# A nanobody on the helices and loop of an A/B barrel protein

The binder covers a surface of helices and an adjoining loop, where leucines and prolines lie among polar and charged side chains. This surface belongs to a stress-response A/B barrel domain-containing protein from Aspergillaceae, and the binder is a nanobody (VHH).

Target sequence: MQVTHIVLLQFNPDVTPMERQNIANKIKALREECLWPETSKPYIVSIKGGADVSVEGLQNGISHAFVFVFENIEHRDYFVKSDPAHLLLLQGVKSSLAKVQVVDFVDGEVA

Starting binder: QVQLVESGGGLVQAGASLRLSCAASGSISTIKIQAFGWYRQAPGKQRELVAAIFVSVDFTNYADSVKGRFTISRDRAKNMVYLQMNSLKPEDTAVYYCNFWYVKERKQSLSWGQGTQVTVSS

This is the structural model for those sequences.
Amino acid sequence: MQVTHIVLLQFNPDVTPMERQNIANKIKALREECLWPETSKPYIVSIKGGADVSVEGLQNGISHAFVFVFENIEHRDYFVKSDPAHLLLLQGVKSSLAKVQVVDFVDGEVA
Amino acid sequence: QVQLVESGGGLVQAGASLRLSCAASGSISTIKIQAFGWYRQAPGKQRELVAAIFVSVDFTNYADSVKGRFTISRDRAKNMVYLQMNSLKPEDTAVYYCNFWYVKERKQSLSWGQGTQVTVSS
Repeated sequence: MQVTHIVLLQFNPDVTPMERQNIANKIKALREECLWPETSKPYIVSIKGGADVSVEGLQNGISHAFVFVFENIEHRDYFVKSDPAHLLLLQGVKSSLAKVQVVDFVDGEVA
Repeated sequence: QVQLVESGGGLVQAGASLRLSCAASGSISTIKIQAFGWYRQAPGKQRELVAAIFVSVDFTNYADSVKGRFTISRDRAKNMVYLQMNSLKPEDTAVYYCNFWYVKERKQSLSWGQGTQVTVSS
């Protein structure tokens, strides 16, 4: 079953628009850079994301969202725990982030 | 092409130490290395991170299960990466793989060795 991985983030105020765009580009590049060990091929189904354009005033400081889709839980677990491209990106950007929230779900699993 | 060869695995009793070595060879001068690491895979399990050095950000990462017991290191001159494994437990039994994550001609590449077996008996 596919897993949807949602990352909501807020940049620190000193992160410029150019720096924000560069980080967003690096996040989206993970689709090509994250490779499965046995196949050496990309395993992330899709990455979509960008700046908040909501109108209800309920973003609670979140400025950007990124949505990852994985084919299964095994791929999601490898991404989070082990993938070197992801871990490198996380280490390089975490000082630029004031807030990070993560929620994962499988479509239709609500209980 | 970057080629990786692991060595130093074996059968040991719980509490023992082992030192794994990974020799890198091939077209190393034409690539930009981003990370070196040791991963392990037990039968029926997915390959998991044990320890990695992230060169571009000068950061070393360890899996929680090995912190305080394992140490990753490197010798840049010899293109060697090491994993010192102390206080080994039966749960550490796995095939251990070395990997390099690198950029060649602006494209990401990941190389794995063939693995070395570590077996820890109780």

Residues are numbered sequentially along each chain, not by an antibody scheme. However plausible they look, all structures and binding effects here are computed, not measured. Each trial alters the parent sequence, meaning the best design so far.

## CDR2 and the target's helical face

Does V57N+Q108A send binding up, send it down, or leave it flat?

Far down, in the prediction. In the parent sequence, Val57 of CDR2 rests against the target's Leu88 and Gln91, and Gln108 of CDR3 against the target's Glu33. The variant cannot be placed reliably, so its contacts are unknown. Either making the valine polar or shortening the glutamine could be responsible.

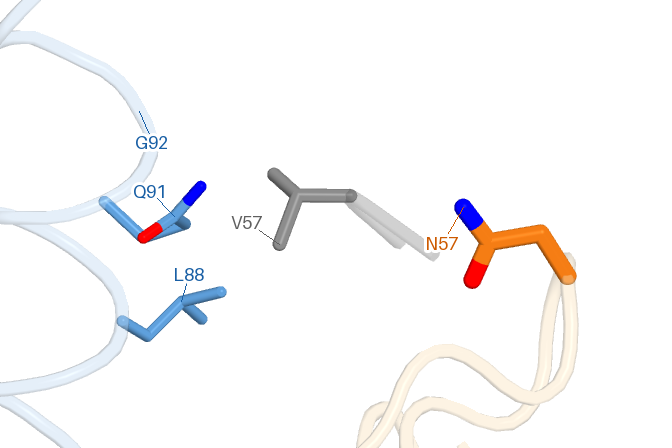
V57N is laid onto the parent's pose near target Leu88, Gln91 and Gly92, with the old side chain gray, the new one orange and target residues blue. Each close-up shows one of several predicted models, with close polar atoms joined by dashes; the discussion ignores those that don't recur across predictions.

Is the F54M version a better binder than the parent sequence?

No, it is predicted to be much poorer. The binder's Phe54 lies on a hydrophobic patch formed by the target's Pro84, Leu87 and Leu88, and with methionine no dependable pose emerges. Methionine is also hydrophobic, which suggests that the broad, rigid ring matters.

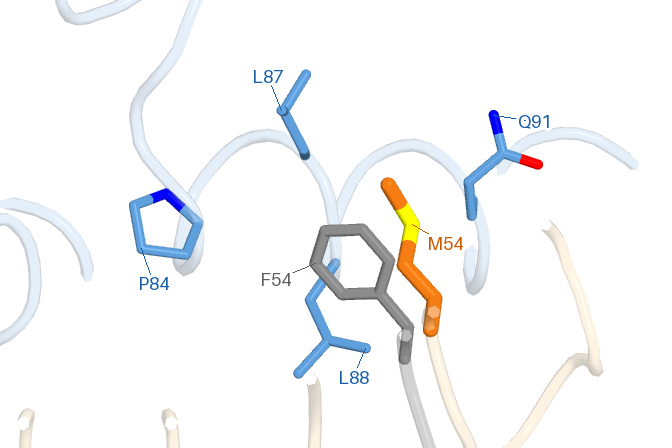
F54M is shown with target Pro84, Leu87, Leu88 and Gln91.

How would you describe the impact of V57I on binding?

Negative, according to the model. Isoleucine adds one carbon and meets the same target residues as valine, Leu88 and Gln91, so the contacts do not explain the loss.

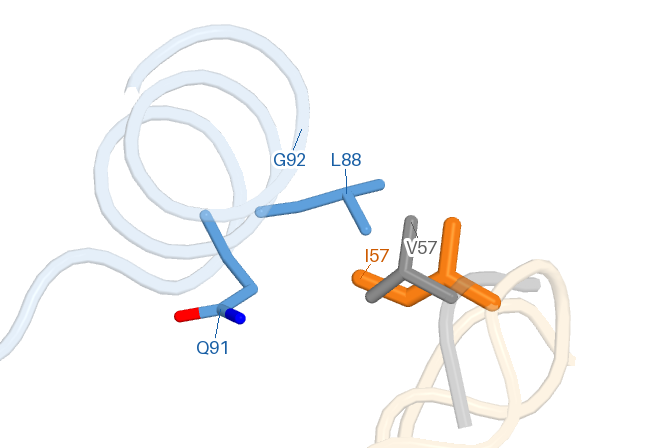
V57I is shown with target Leu88, Gln91 and Gly92.

Up, down or flat: how does V57T affect binding?

Down, as computed. Threonine is shaped like valine but replaces a methyl with a hydroxyl, and it makes no lasting contact with the target, perhaps because a polar group suits the target's Leu88 poorly. Elsewhere, the binder's Gln34 reaches target Leu88, its Leu49 reaches target Leu87, and its Phe54 trades target Pro84 for Gln91. The starting design remains the parent sequence.

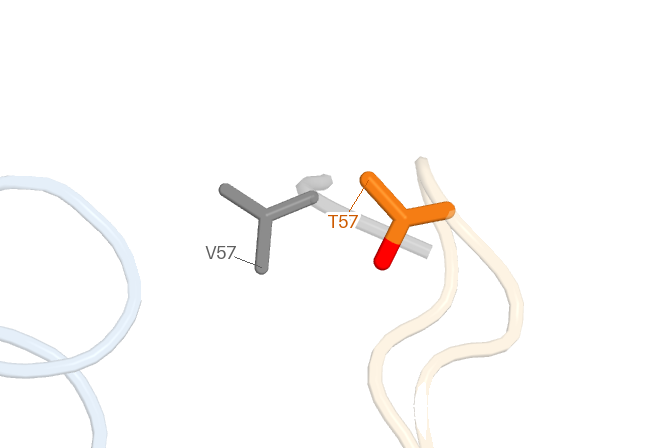
V57T is shown with the old binder laid onto the new pose and no target residue close enough to draw.

## CDR3 and the target's loop

Does Q108R+L110Q make a better binder than the parent sequence?

Yes, it is predicted to bind better, and it becomes the parent sequence. The binder's Arg108 stays against the target's Glu33 and adds a salt bridge to it. The binder's Leu110 only grazes the target's Leu35, Ser40 and Pro84, whereas Gln110 settles against Leu35 and hydrogen-bonds to Ser40 and the Trp36 backbone. Both substitutions appear to suit this polar edge, though their shares cannot be separated.

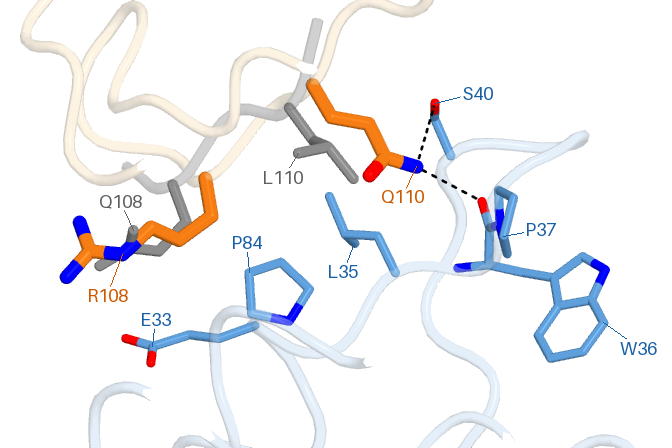
Q108R+L110Q is shown with target Glu33, Leu35, Trp36 and Ser40.

What impact does F59Y+R108K+S109N have on binding?

A strongly negative one, the model predicts. In the parent sequence, Phe59 leans on target Gln91, Arg108 pairs with target Glu33, and Ser109 brushes target Leu35. Although the aromatic ring and positive charge survive, the variant has no trustworthy pose, leaving the cause unclear.

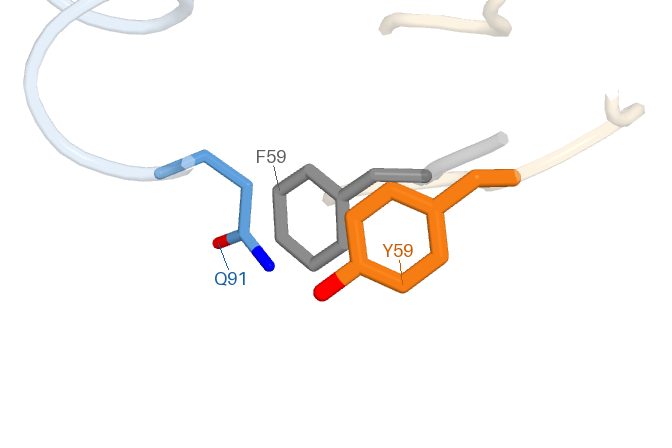
F59Y is laid onto the parent's pose beside target Gln91.

Does binding go up, go down or stay flat with W101Y?

Up, in the prediction, and the substitution is carried forward. The binder's Trp101 covers the target's Pro84, Ala85 and Leu88. Tyrosine gives up Leu88 but keeps the other two and hydrogen-bonds to the target's Glu33 backbone, while the binder's Gln46 gains contact with target Tyr78. A ring tipped with a hydroxyl seems well suited to lying on the helix while reaching a polar partner.

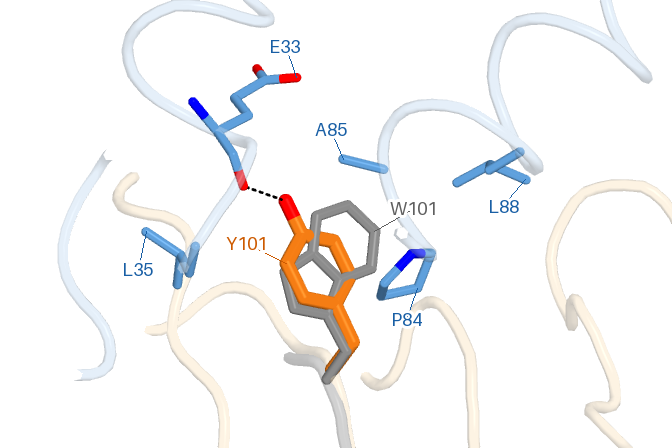
W101Y is shown with target Glu33, Pro84, Ala85 and Leu88.

Is the F59W+Y101L+Q110Y version a better binder than the parent sequence?

No, it is expected to be poorer. The binder's Trp59 adds contact with target Leu87, but its Leu101 keeps only target Pro84. At binder position 110, tyrosine exchanges hydrogen bonds to the target's Trp36 and Ser40 for ones to Asp83 and the Glu33 backbone. In the framework, Gln41 gains a bond to target Glu38, while Trp112 loses its bond to the target's Pro37 backbone. The new contacts apparently do not repay the lost ones.

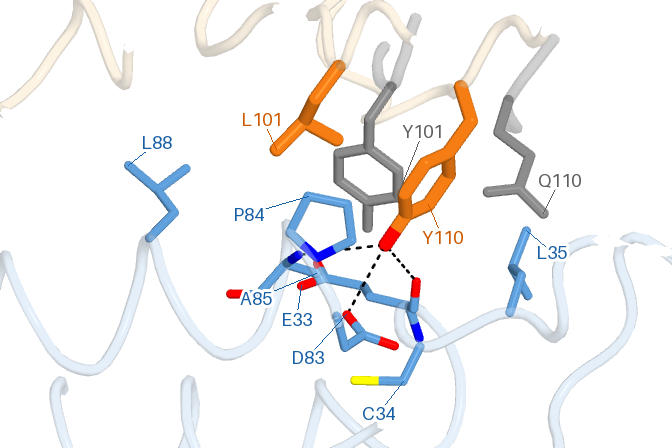
Y101L+Q110Y is shown with target Glu33, Leu35, Asp83 and Pro84.

## The hydrophobic patch and its margins

How would you describe the effect of F54H+V57I?

Negative, as modelled. Both binder positions keep their target partners: Pro84, Leu87 and Leu88 for His54, and Leu88 and Gln91 for Ile57. A more polar ring may suit the patch less well, but V57I is unfavorable alone in an earlier trial, so histidine cannot be singled out.

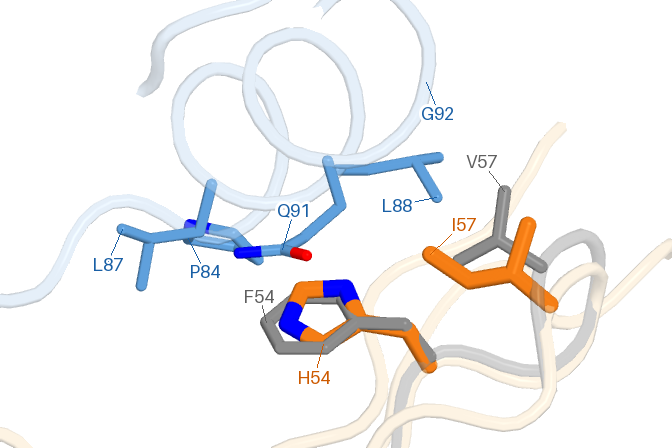
F54H+V57I is shown with target Pro84, Leu87, Leu88 and Gln91.

Up, down or flat: where does F54E+S56G+Y101L take binding?

Sharply down, by prediction. The binder's Glu54 retains only Leu88 of the target's patch, and Gly56 loses serine's faint touch on that leucine. Its Leu101 covers target Pro84, Ala85 and Leu88 but lacks the bond to Glu33. The binder's Tyr39 leaves target Tyr78 and Ser82 for Pro84, which its Asn99 also reaches, and its Arg47 backbone bonds to Ser82. A charge beside hydrophobic residues is one plausible cost among several.

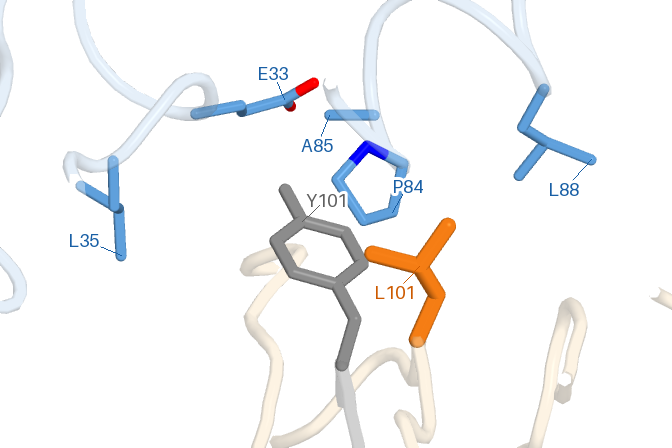
Y101L is shown with target Glu33, Pro84, Ala85 and Leu88.

Does the N61D+S109M+Q110V version bind better than the parent sequence?

No, its computed binding is far poorer. The binder's Asp61 and Met109 lose their predecessors' light contacts with target Leu87 and Leu35, respectively. Its Val110 merely skims target Pro84 and cannot make glutamine's hydrogen bonds to the loop, a likely part of the cost. The binder's Tyr101 gains target Leu88 but loses its Glu33 bond, and binder Tyr39 and Phe54 part from target Tyr78 and Pro84.

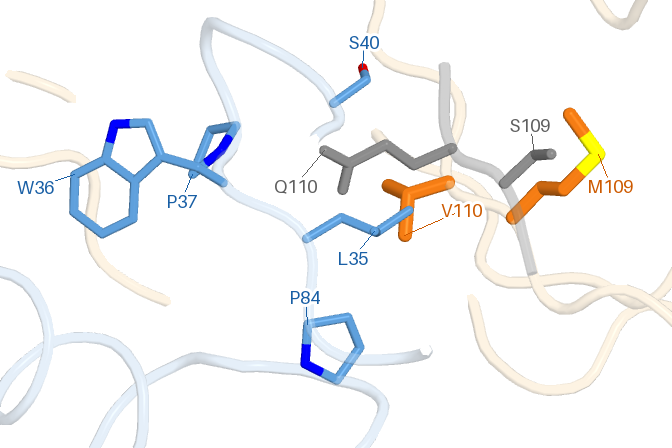
S109M+Q110V is shown with target Leu35, Trp36, Ser40 and Pro84.

What is the impact of V103I on binding?

Negligible, the model suggests. Neither valine nor isoleucine at this CDR3 position holds a contact with the target, which probably explains the indifference. The parent sequence keeps valine.

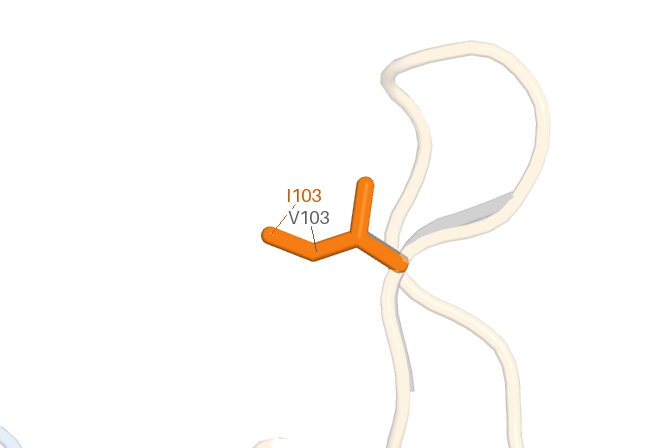
V103I is shown with no target residue near enough to draw.

Is binding up, down or flat with V57L+F59L+S109P?

Far down, as predicted. In the parent sequence, Val57 meets target Leu88 and Gln91, Phe59 shares Gln91, and Ser109 just reaches target Leu35. The variant's placement is too uncertain to show new contacts. The leucines may fit poorly, or proline may constrain the CDR3 backbone.

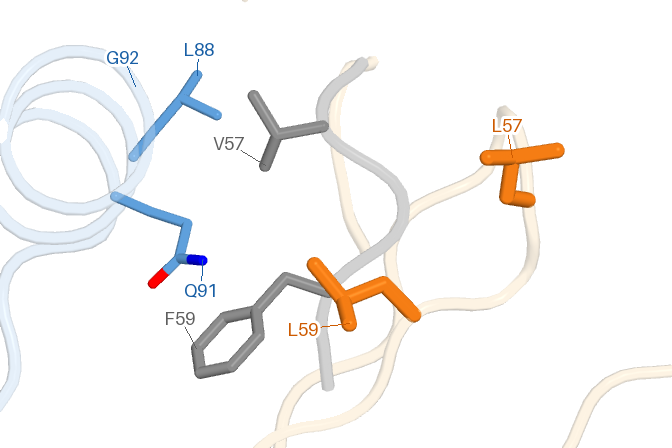
V57L+F59L is laid onto the parent's pose near target Leu88, Gln91 and Gly92.

## CDR1 and its neighbors at the interface

Is the I33P+Q34L+A35L version a better binder than the parent sequence?

Yes, it is the better binder in the model, and all three substitutions are carried forward. The binder's Gln34 and Ala35 hardly reach the target, whereas its Leu34 sits on target Leu88 and its Leu35 on target Pro84, Leu87 and Leu88. Binder position 33 has no stable contact before or after. Fuller hydrophobic coverage is the likely benefit, though no substitution is tested alone.

Nearby, the binder's Phe54 shifts from target Pro84 to Gln91, its Asn61 gains Leu87, its Tyr101 gains Leu88, and its Val57 releases both of its partners.

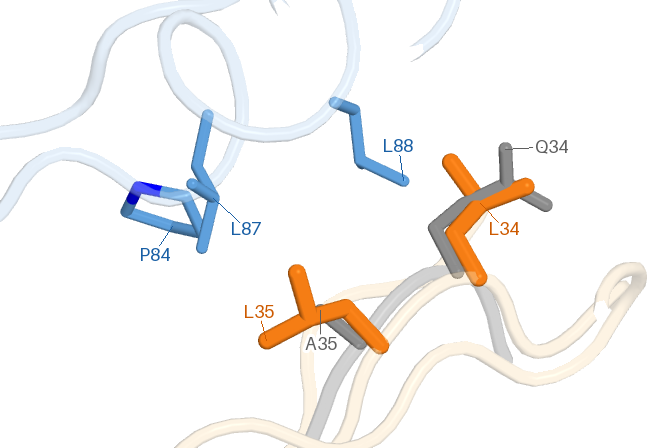
Q34L+A35L is shown with target Pro84, Leu87 and Leu88.

How would you describe the impact of L35G+N61Y+Y101L?

Severely negative, in the prediction. Glycine removes the hold of the binder's Leu35 on the patch. The binder's Tyr61 loses target Leu87 and only grazes Lys81, while its Leu101 loses target Ala85 and the Glu33 bond. Among other shifts, the binder's Gln110 no longer rests on the target's Leu35. Lost packing and lost hydrogen bonding may both contribute.

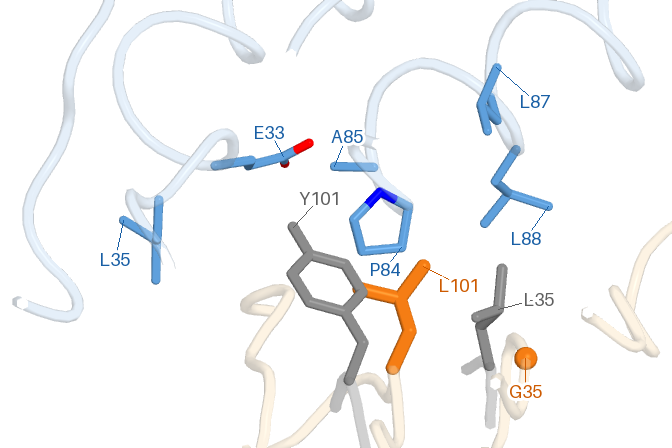
L35G+Y101L is shown with target Glu33, Pro84, Ala85, Leu87 and Leu88.

Up, down or flat: how does N61F+Y101F+Q110V affect binding?

Steeply down, as computed. The binder's Phe61 loses target Leu87. Its Phe101 keeps tyrosine's packing but, without the hydroxyl, drops the bond to target Glu33. Its Val110 forfeits the bonds to target Trp36 and Ser40, and its Trp112 the bond to Pro37. New framework contacts through Gln41 and Gln46 seem unable to compensate.

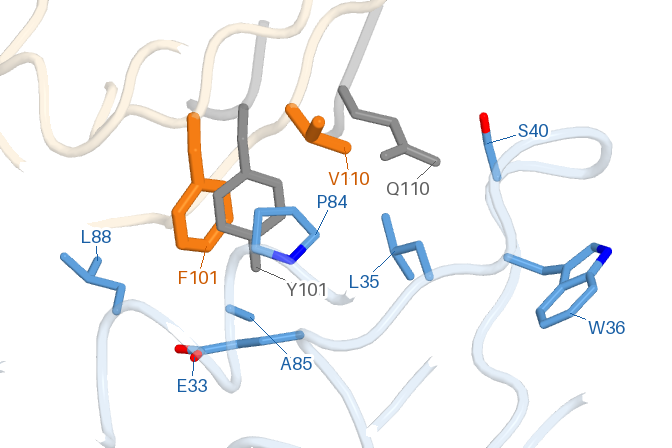
Y101F+Q110V is shown with target Glu33, Trp36, Ser40 and Pro84.

## The whole interface

The best design overall carries I33P+Q34L+A35L+W101Y+Q108R+L110Q. It is predicted to bind far better than the starting design, with a confidently modelled interface.

Final sequence: QVQLVESGGGLVQAGASLRLSCAASGSISTIKPLLFGWYRQAPGKQRELVAAIFVSVDFTNYADSVKGRFTISRDRAKNMVYLQMNSLKPEDTAVYYCNFYYVKERKRSQSWGQGTQVTVSS

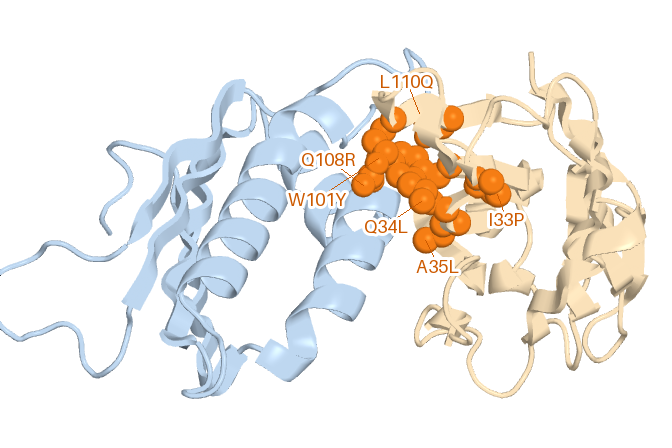
The whole final complex shows the target in pale blue and the binder in pale orange, with side chains that differ from the start as orange spheres.

Over the target's Pro84, Leu87, Leu88 and Gln91, the predictions favor hydrophobic binder side chains: leucines at 34 and 35, and phenylalanines at 54 and 59. Toward the target's Glu33 and its loop, they favor polar partners: Tyr101 for packing plus a hydrogen bond, Arg108 for a salt bridge, and Gln110 for bonds to the loop. The framework also takes part, with Tyr39 and Leu49 bonding to target Ser82, Gln46 to Glu74, and Trp112 to Pro37.

The predictions disfavor methionine at binder position 54, and even conservative changes to Val57, although that valine no longer packs against the target in the final design. Variants that replace Asn61, put a charge on the hydrophobic patch, or remove the hydrogen-bonding groups at 101 and 110 also fare worse, but that evidence comes only from combined substitutions.